# Edits to a nanobody against a VRR-NUC domain

The chemical problem on this VRR-NUC domain-containing protein from Hyphomicrobiales was to cover hydrophobic side chains that lay among charged ones. The site spanned helices, strands and loops, with valine, isoleucine and tyrosine interspersed with arginine, lysine and aspartate. Every structure and binding effect described here was a computational prediction rather than a measurement.

Target sequence: MERTKETDIQRAICDYLALKGYFFWRQNTGGMFREGRYFSLPKYSMRGIPDIILIKGGRFIGIEVKNKTGKLSPHQADFARECVKNGGDYIVAKSIDDVQAAGL

Starting nanobody (VHH): QVQLQESGGGLVQPGGSLRLSCSASGSSISTYPLGWYRQALGKQRELVANINALGLEVYIDSVKGRFTISRDNAKNMVYLQMNSLKPEDTAVYFCNARPIGAPPGSGNSDYWGQGTQVTVSS

The predicted pose of the binder on its target:
Amino acid sequence: MERTKETDIQRAICDYLALKGYFFWRQNTGGMFREGRYFSLPKYSMRGIPDIILIKGGRFIGIEVKNKTGKLSPHQADFARECVKNGGDYIVAKSIDDVQAAGL
Amino acid sequence: QVQLQESGGGLVQPGGSLRLSCSASGSSISTYPLGWYRQALGKQRELVANINALGLEVYIDSVKGRFTISRDNAKNMVYLQMNSLKPEDTAVYFCNARPIGAPPGSGNSDYWGQGTQVTVSS
């Protein structure tokens, strides 16, 4: 249920970013499940990677998509801290309006 | 152009509190990520805290729970409330404003204040 709503929001944000001509992509951030098995992430994989990643002006910009009540997980909060510490930008967006209010 | 000016630094005993203020002039900072950085003598400048335009707060581990960043877009201000101060918090503190995704070669993409000294000693 929550995943479905966030997927709709994510698609809307991606459509907006594409319309604006930004360089971005959607990032697969989940574990892998197939043939009844759960696969762990590879070595040097990072948890908490944003749903959408942009490069603008030579800077990494992460956009984590949440529905209206969603909060960052501990891994997402850790990523946000490291991202900003290393000169990147990090946005938690619940709508296109949030993306625009962040300066995109 | 944005000009940043810090205030509120000073000498304080361990366990004490200070509130730093940063005033922005020239242009609105409402869409900018805003930050506080510090530089101790002989060390490189390091992030302390950041707050983006949507209010997401980020802190380095050594200050988490003790320091609080906040912003007031109507007044073009950013603040750092520093509680439970320790001698290792002694540094010059700089206010920073950075337009999201500012392109390389557009001039300086980051705006910095002149810094305010915070000294924690008995």

Numbering runs sequentially along each chain, without an antibody scheme. At the start, the binder's CDR2 and nearby framework lay against target Arg81, Val84 and Tyr90. In CDR3, Ile100 rested on target Ile61, Asp89 and Ile91, while Arg98 and Asp110 formed salt bridges with target Asp89 and Arg59, respectively. All replacements were in the binder, and each variant was compared with the baseline, the best design up to that point.

## Asn52Val + Val58Ile + Pro103Gly

Following Asn52Val + Val58Ile + Pro103Gly, the complex showed greatly impaired predicted binding. In CDR2, valine gave up Asn52's hydrogen bond to the target's Tyr90 backbone, while Ile58 added target Ala80 to its packing on Arg81 and Val84. Gly103 in CDR3 only grazed the target, as proline had. Lost polarity at 52 or a looser CDR3 may have outweighed the extra packing. The starting design remained the baseline.

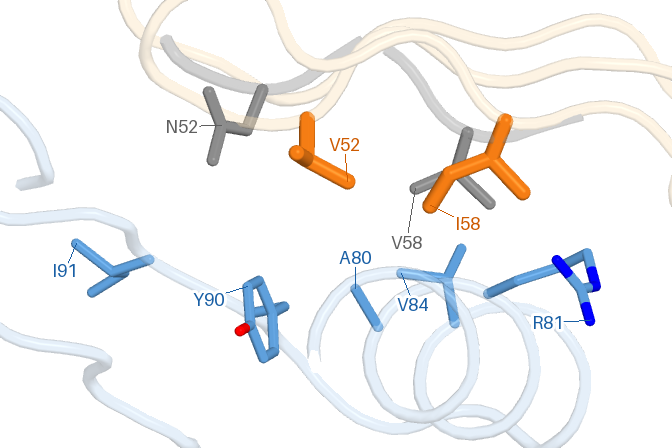
Val58Ile and Asn52Val near target Ala80, Arg81, Val84 and Tyr90, with old side chains gray, new ones orange and target residues blue. These views use one predicted model apiece and draw its polar contacts as dashes; only those that persist from model to model count as bonds in the text.

## Pro33Glu + Tyr59Lys + Ser109Tyr

For Pro33Glu + Tyr59Lys + Ser109Tyr, the computed call was that binding was sharply down. No reliable pose emerged, so only the old contacts offered clues. Glutamate in CDR1 and lysine in CDR2 could have met like charges at target Asp89 and Arg81, respectively. Tyrosine displaced a CDR3 serine that had hydrogen-bonded to target Arg59.

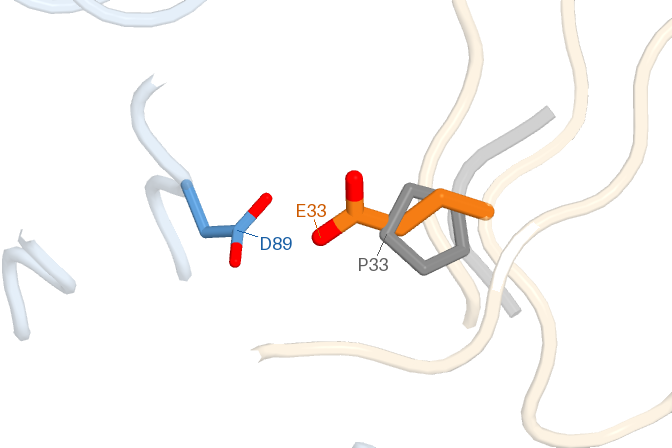
Pro33Glu beside target Asp89.

## Leu54Phe + Pro103Leu + Asp110Trp

With Leu54Phe + Pro103Leu + Asp110Trp, modelled association was strongly disfavored relative to the baseline. The binder's placement became uncertain. Leu54 in CDR2 had fitted against target Asp98 and Ala102, where a ring may have been too bulky. In CDR3, tryptophan could not reproduce Asp110's salt bridge to target Arg59, and leucine removed proline's backbone constraint.

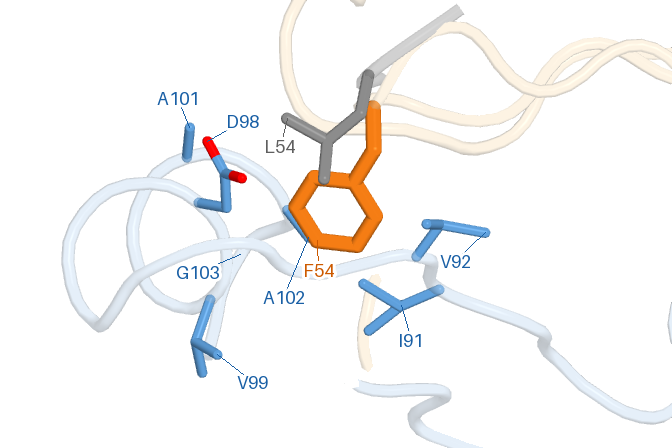
Leu54Phe near target Asp98, Ala101 and Ala102, with the variant laid onto the earlier design's pose.

## Asn52Ile + Ala102Glu + Ser109Asp

After Asn52Ile + Ala102Glu + Ser109Asp, predicted binding was severely impaired. Position 52 again received a branched hydrophobic side chain beside the target's Tyr90 backbone. The two CDR3 acids replaced residues near target Arg59 and might have seemed complementary, but the model found no dependable arrangement in which to judge them.

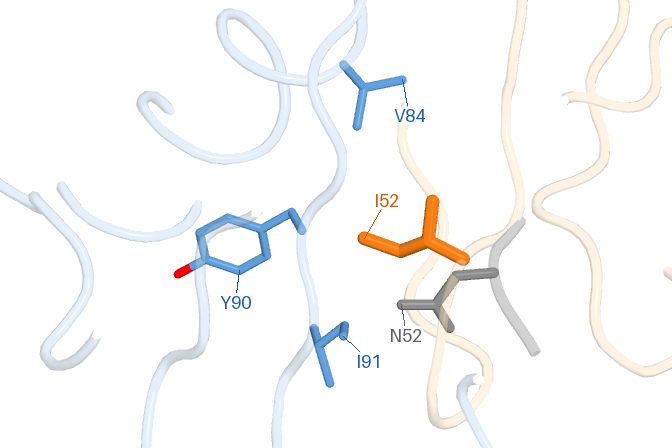
Asn52Ile near target Val84, Tyr90 and Ile91, superimposed on the earlier design's pose.

## Pro33Asp + Leu56Tyr

The prediction for Pro33Asp + Leu56Tyr put binding far down. How this variant would sit was unresolved. Aspartate placed another acid near target Asp89, and tyrosine enlarged a CDR2 leucine that had rested on target Tyr90. Repulsion and crowding were both plausible causes.

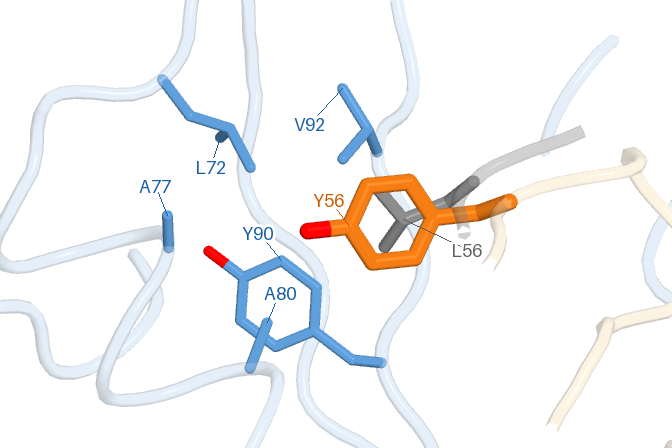
Leu56Tyr among target Leu72, Ala80, Tyr90 and Val92.

## Asn50Ser + Arg98Ala + Ile100Tyr

For the binder carrying Asn50Ser + Arg98Ala + Ile100Tyr, predicted association was less favorable than the baseline's. Tyr100 kept the isoleucine's contacts, reached target Lys56, Arg59 and Leu104, and hydrogen-bonded to Asp89. However, Ala98 lost the salt bridge to target Asp89 and the hydrogen bond to the Gly88 backbone, while Ser50 in CDR2 drew back from target Val84. The ring's wider reach apparently did not compensate.

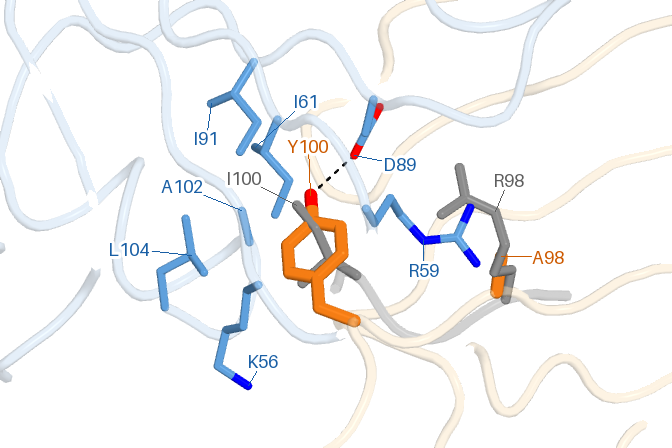
Ile100Tyr and Arg98Ala near target Lys56, Arg59, Ile61, Asp89 and Ile91.

## Leu54Val + Arg98Ser + Ala102Val

Following Leu54Val + Arg98Ser + Ala102Val, the complex showed much weaker computed binding. It had no trustworthy pose. Serine lacked the length and charge with which Arg98 had engaged target Asp89, and Val54 may have fallen short of target Asp98. The binder's Ala102 had made only glancing contacts, leaving its replacement hard to assess.

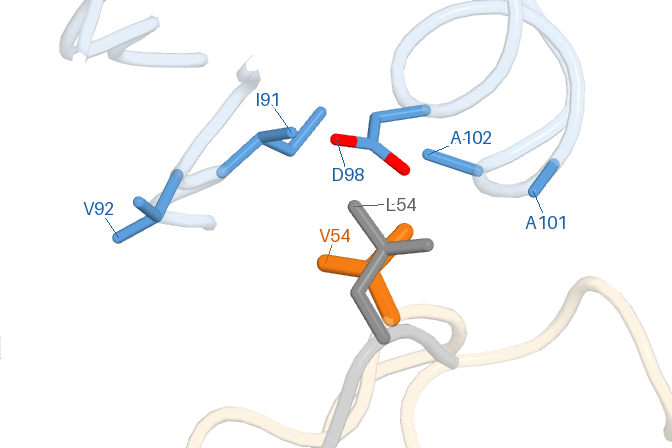
Leu54Val near target Ile91, Asp98 and Ala102.

## Leu56Asn + Ala102Thr

For Leu56Asn + Ala102Thr, the modelled call was a steep drop in binding. Asn56 traded packing on target Tyr90 for contact with Val92 and a hydrogen bond to its backbone. Thr102 stayed peripheral, but the binder's unchanged Arg98 lost its bonds to target Gly88 and Asp89. A new hydrogen bond seemed poor compensation for these losses.

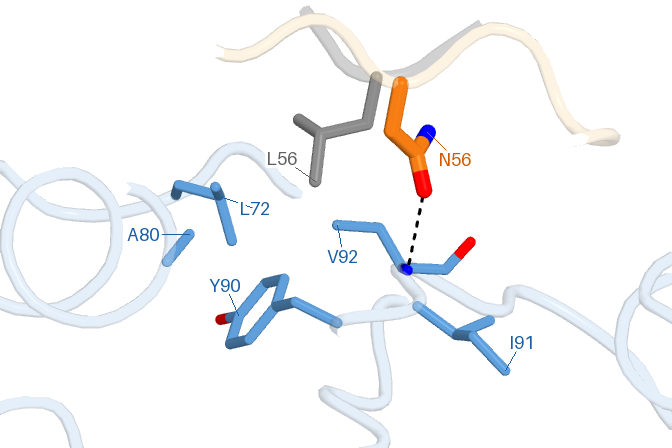
Leu56Asn near target Tyr90 and Val92.

## Val58Ile + Ile100Leu + Ser106Ala

With Val58Ile + Ile100Leu + Ser106Ala, predicted association was favored over the baseline. Ile58 again reached target Ala80 alongside Arg81 and Val84. Leu100 retained target Ile61 and Asp89, exchanged Ile91 for Ala102 and Leu104, and made a backbone hydrogen bond to Lys56. The binder's Ala102 gained a backbone bond to target Arg59, while position 106 still had no lasting contact. Better-fitting aliphatic side chains were a plausible explanation, though none was isolated. All three replacements entered the baseline.

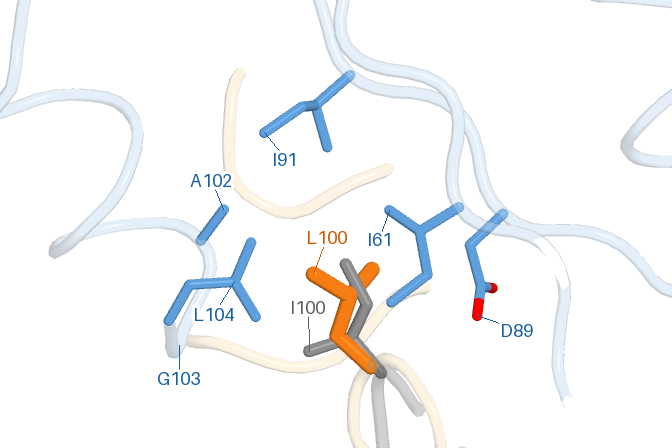
Ile100Leu among target Ile61, Asp89, Ile91, Ala102 and Leu104.

## Ala53Gly + Leu100Asn + Gly101Val

Following Ala53Gly + Leu100Asn + Gly101Val, the complex showed impaired predicted binding. Asn100 hydrogen-bonded to target Asp89 and the Ala102 backbone but no longer packed on Leu104. Val101 touched target Lys56, Gly103 and Leu104, losing glycine's backbone bond to Asp89, and Gly53 in CDR2 gave up a faint contact. Burying an amide beside target Ile61 may have cost more than its hydrogen bonds returned.

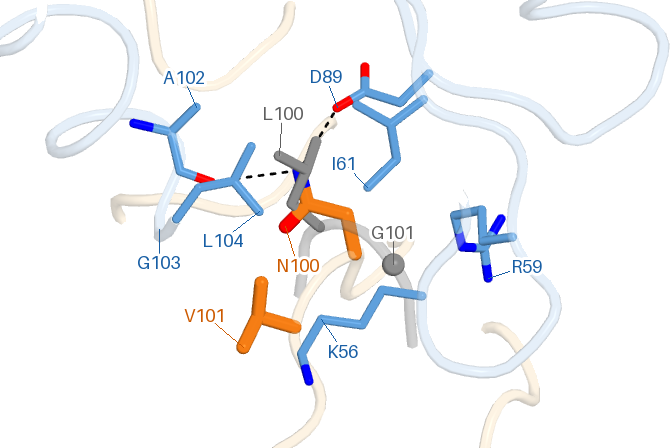
Leu100Asn and Gly101Val near target Lys56, Ile61, Asp89 and Leu104.

## Ala53Leu + Ile58Asp + Arg98Glu

The computed verdict on Ala53Leu + Ile58Asp + Arg98Glu was that binding fell heavily. The model could not settle on a complex. Glu98 might have complemented target Arg59, but it turned the partner of target Asp89 into a like charge. Asp58 removed hydrophobic cover from target Ala80 and Val84, and Leu53 added bulk near target Ala101.

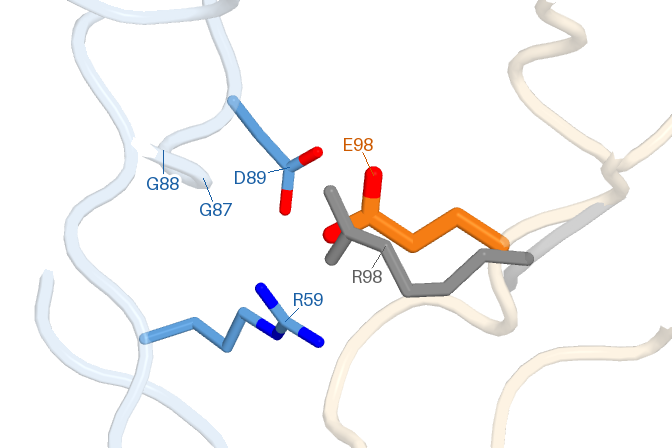
Arg98Glu near target Arg59, Gly88 and Asp89, shown on the earlier design's pose.

## Leu56Glu + Arg98Ser + Gly101Arg

For the binder carrying Leu56Glu + Arg98Ser + Gly101Arg, expected association was far less favorable than the baseline's. No convincing binding mode appeared. Glutamate put charge where leucine had covered target Tyr90, and serine removed the salt bridge to target Asp89. Arg101, potentially close to target Lys56 and Arg59, evidently offered no rescue.

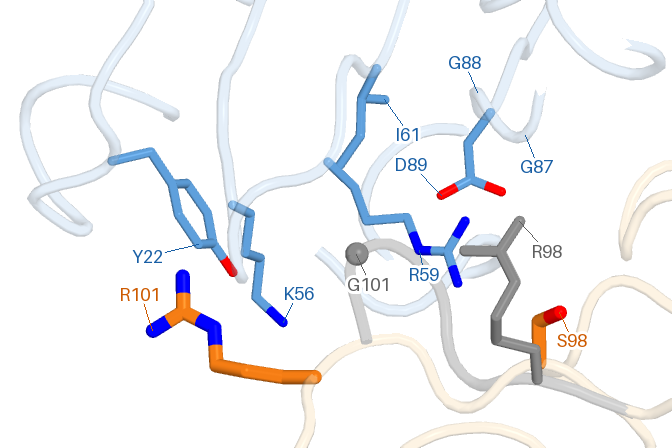
Gly101Arg and Arg98Ser near target Lys56, Arg59 and Asp89, overlaid on the earlier design's pose.

## Leu56Tyr + Tyr59Arg + Gly101Asp

After Leu56Tyr + Tyr59Arg + Gly101Asp, modelled binding was greatly impaired. Tyr56 packed on target Leu72 and Ala80 instead of Tyr90. The binder's new Arg59 only brushed target Arg81. Asp101 lost the backbone bond to target Asp89 and formed no salt bridge with nearby Lys56. The new side chains thus appeared to sacrifice established contacts for little return.

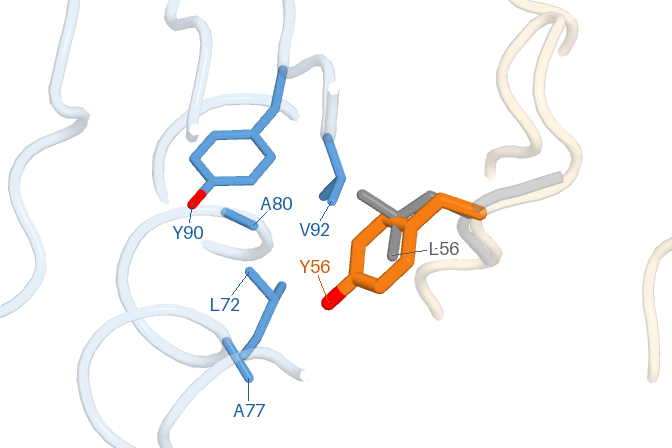
Leu56Tyr near target Leu72, Ala80 and Tyr90.

## Pro33Glu + Gly101Ala + Asp110Thr

For Pro33Glu + Gly101Ala + Asp110Thr, the predicted call was that binding was down. Glu33 pressed against target Asp89, bringing like charges together, and Thr110 lost the salt bridge to target Arg59. Ala101 exchanged its backbone bond to target Asp89 for packing on Gly103 and Leu104. Poorer charge pairing probably contributed, and the baseline stood.

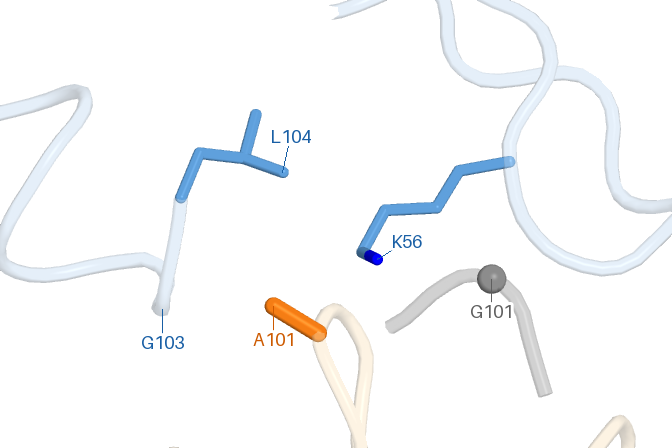
Gly101Ala near target Lys56, Gly103 and Leu104, with the old binder laid onto the new pose.

## Ser30Arg + Pro99Phe

With Ser30Arg + Pro99Phe, computed association was favored over the baseline. Position 30 in CDR1 made no steady contact before or after, and Phe99 in CDR3 merely skimmed target Arg59, so direct contacts did not explain the gain. CDR3 appeared to resettle: Leu100 left target Asp89 and Ala102 for Arg59, Gly101 made a backbone bond to target Lys56, and Pro104 reached target Lys20. Both replacements were carried forward.

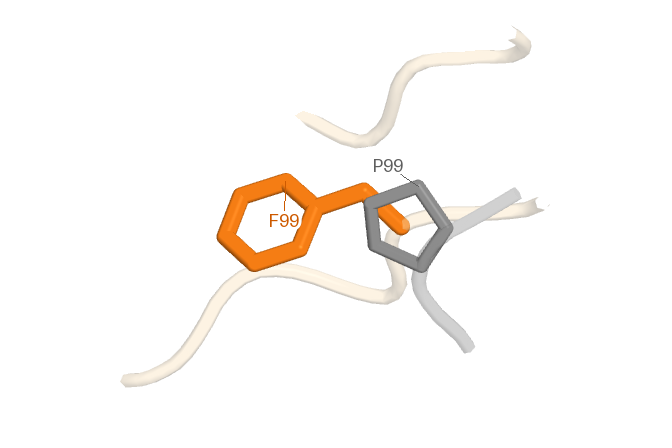
Pro99Phe, with no target residue close enough to be drawn.

## Tyr32Ala + Asn52Asp + Pro103Ser

Following Tyr32Ala + Asn52Asp + Pro103Ser, the complex showed improved predicted binding. Position 32 in CDR1 remained out of steady contact. Asp52 lost the hydrogen bond to target Tyr90, so that bond was not indispensable. Ser103 took over backbone bonding to target Lys56 from Leu100 and Gly101, while Leu100 gained packing on target Lys56 and Leu104. A better-seated CDR3 may have accounted for the improvement. All three replacements were kept.

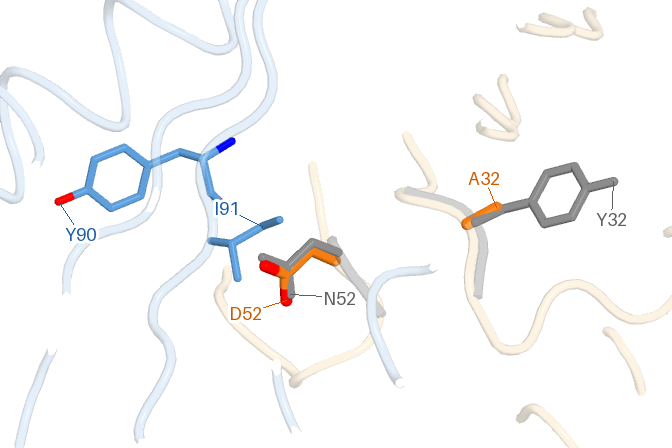
Asn52Asp and Tyr32Ala, with target Tyr90 and Ile91.

## The resulting design and what the site favored

The best design combined Ser30Arg + Tyr32Ala + Asn52Asp + Val58Ile + Pro99Phe + Ile100Leu + Pro103Ser + Ser106Ala. It was predicted to bind far better than the start, with a confidently modelled interface.

Final sequence: QVQLQESGGGLVQPGGSLRLSCSASGSSIRTAPLGWYRQALGKQRELVANIDALGLEIYIDSVKGRFTISRDNAKNMVYLQMNSLKPEDTAVYFCNARFLGASPGAGNSDYWGQGTQVTVSS

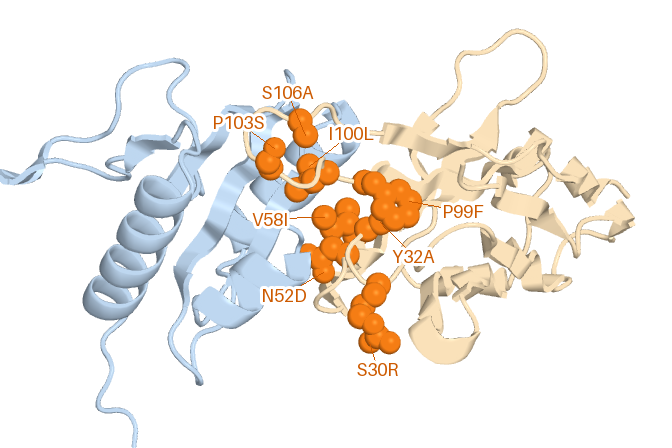
The whole final complex, with the target pale blue, the binder pale orange and side chains that differ from the start as orange spheres.

Because replacements always came in groups, preferences at single positions remained inferences. The predictions favored aliphatic side chains on the hydrophobic patches: binder Leu56 on target Tyr90, Ile58 on Ala80 and Val84, and Leu100 on Ile61 and Leu104. Binder Leu54 against target Asp98, and Leu47 and Asn50 against target Val84, supported this packing.

They also favored keeping both salt bridges, binder Arg98 to target Asp89 and binder Asp110 to target Arg59. Every variant that replaced either binder residue fared worse. Target Lys56 was engaged through hydrogen bonds involving the backbone, made in the final design by binder Ser103, Ala106 and Asn108.

In the binder, the predictions argued against acids at 33, branched hydrophobic residues in place of asparagine or aspartate at 52, and any tested departure from Leu54, Leu56 or Gly101. Extra hydrogen bonds did not make up for giving away hydrophobic packing or a well-placed charge pair.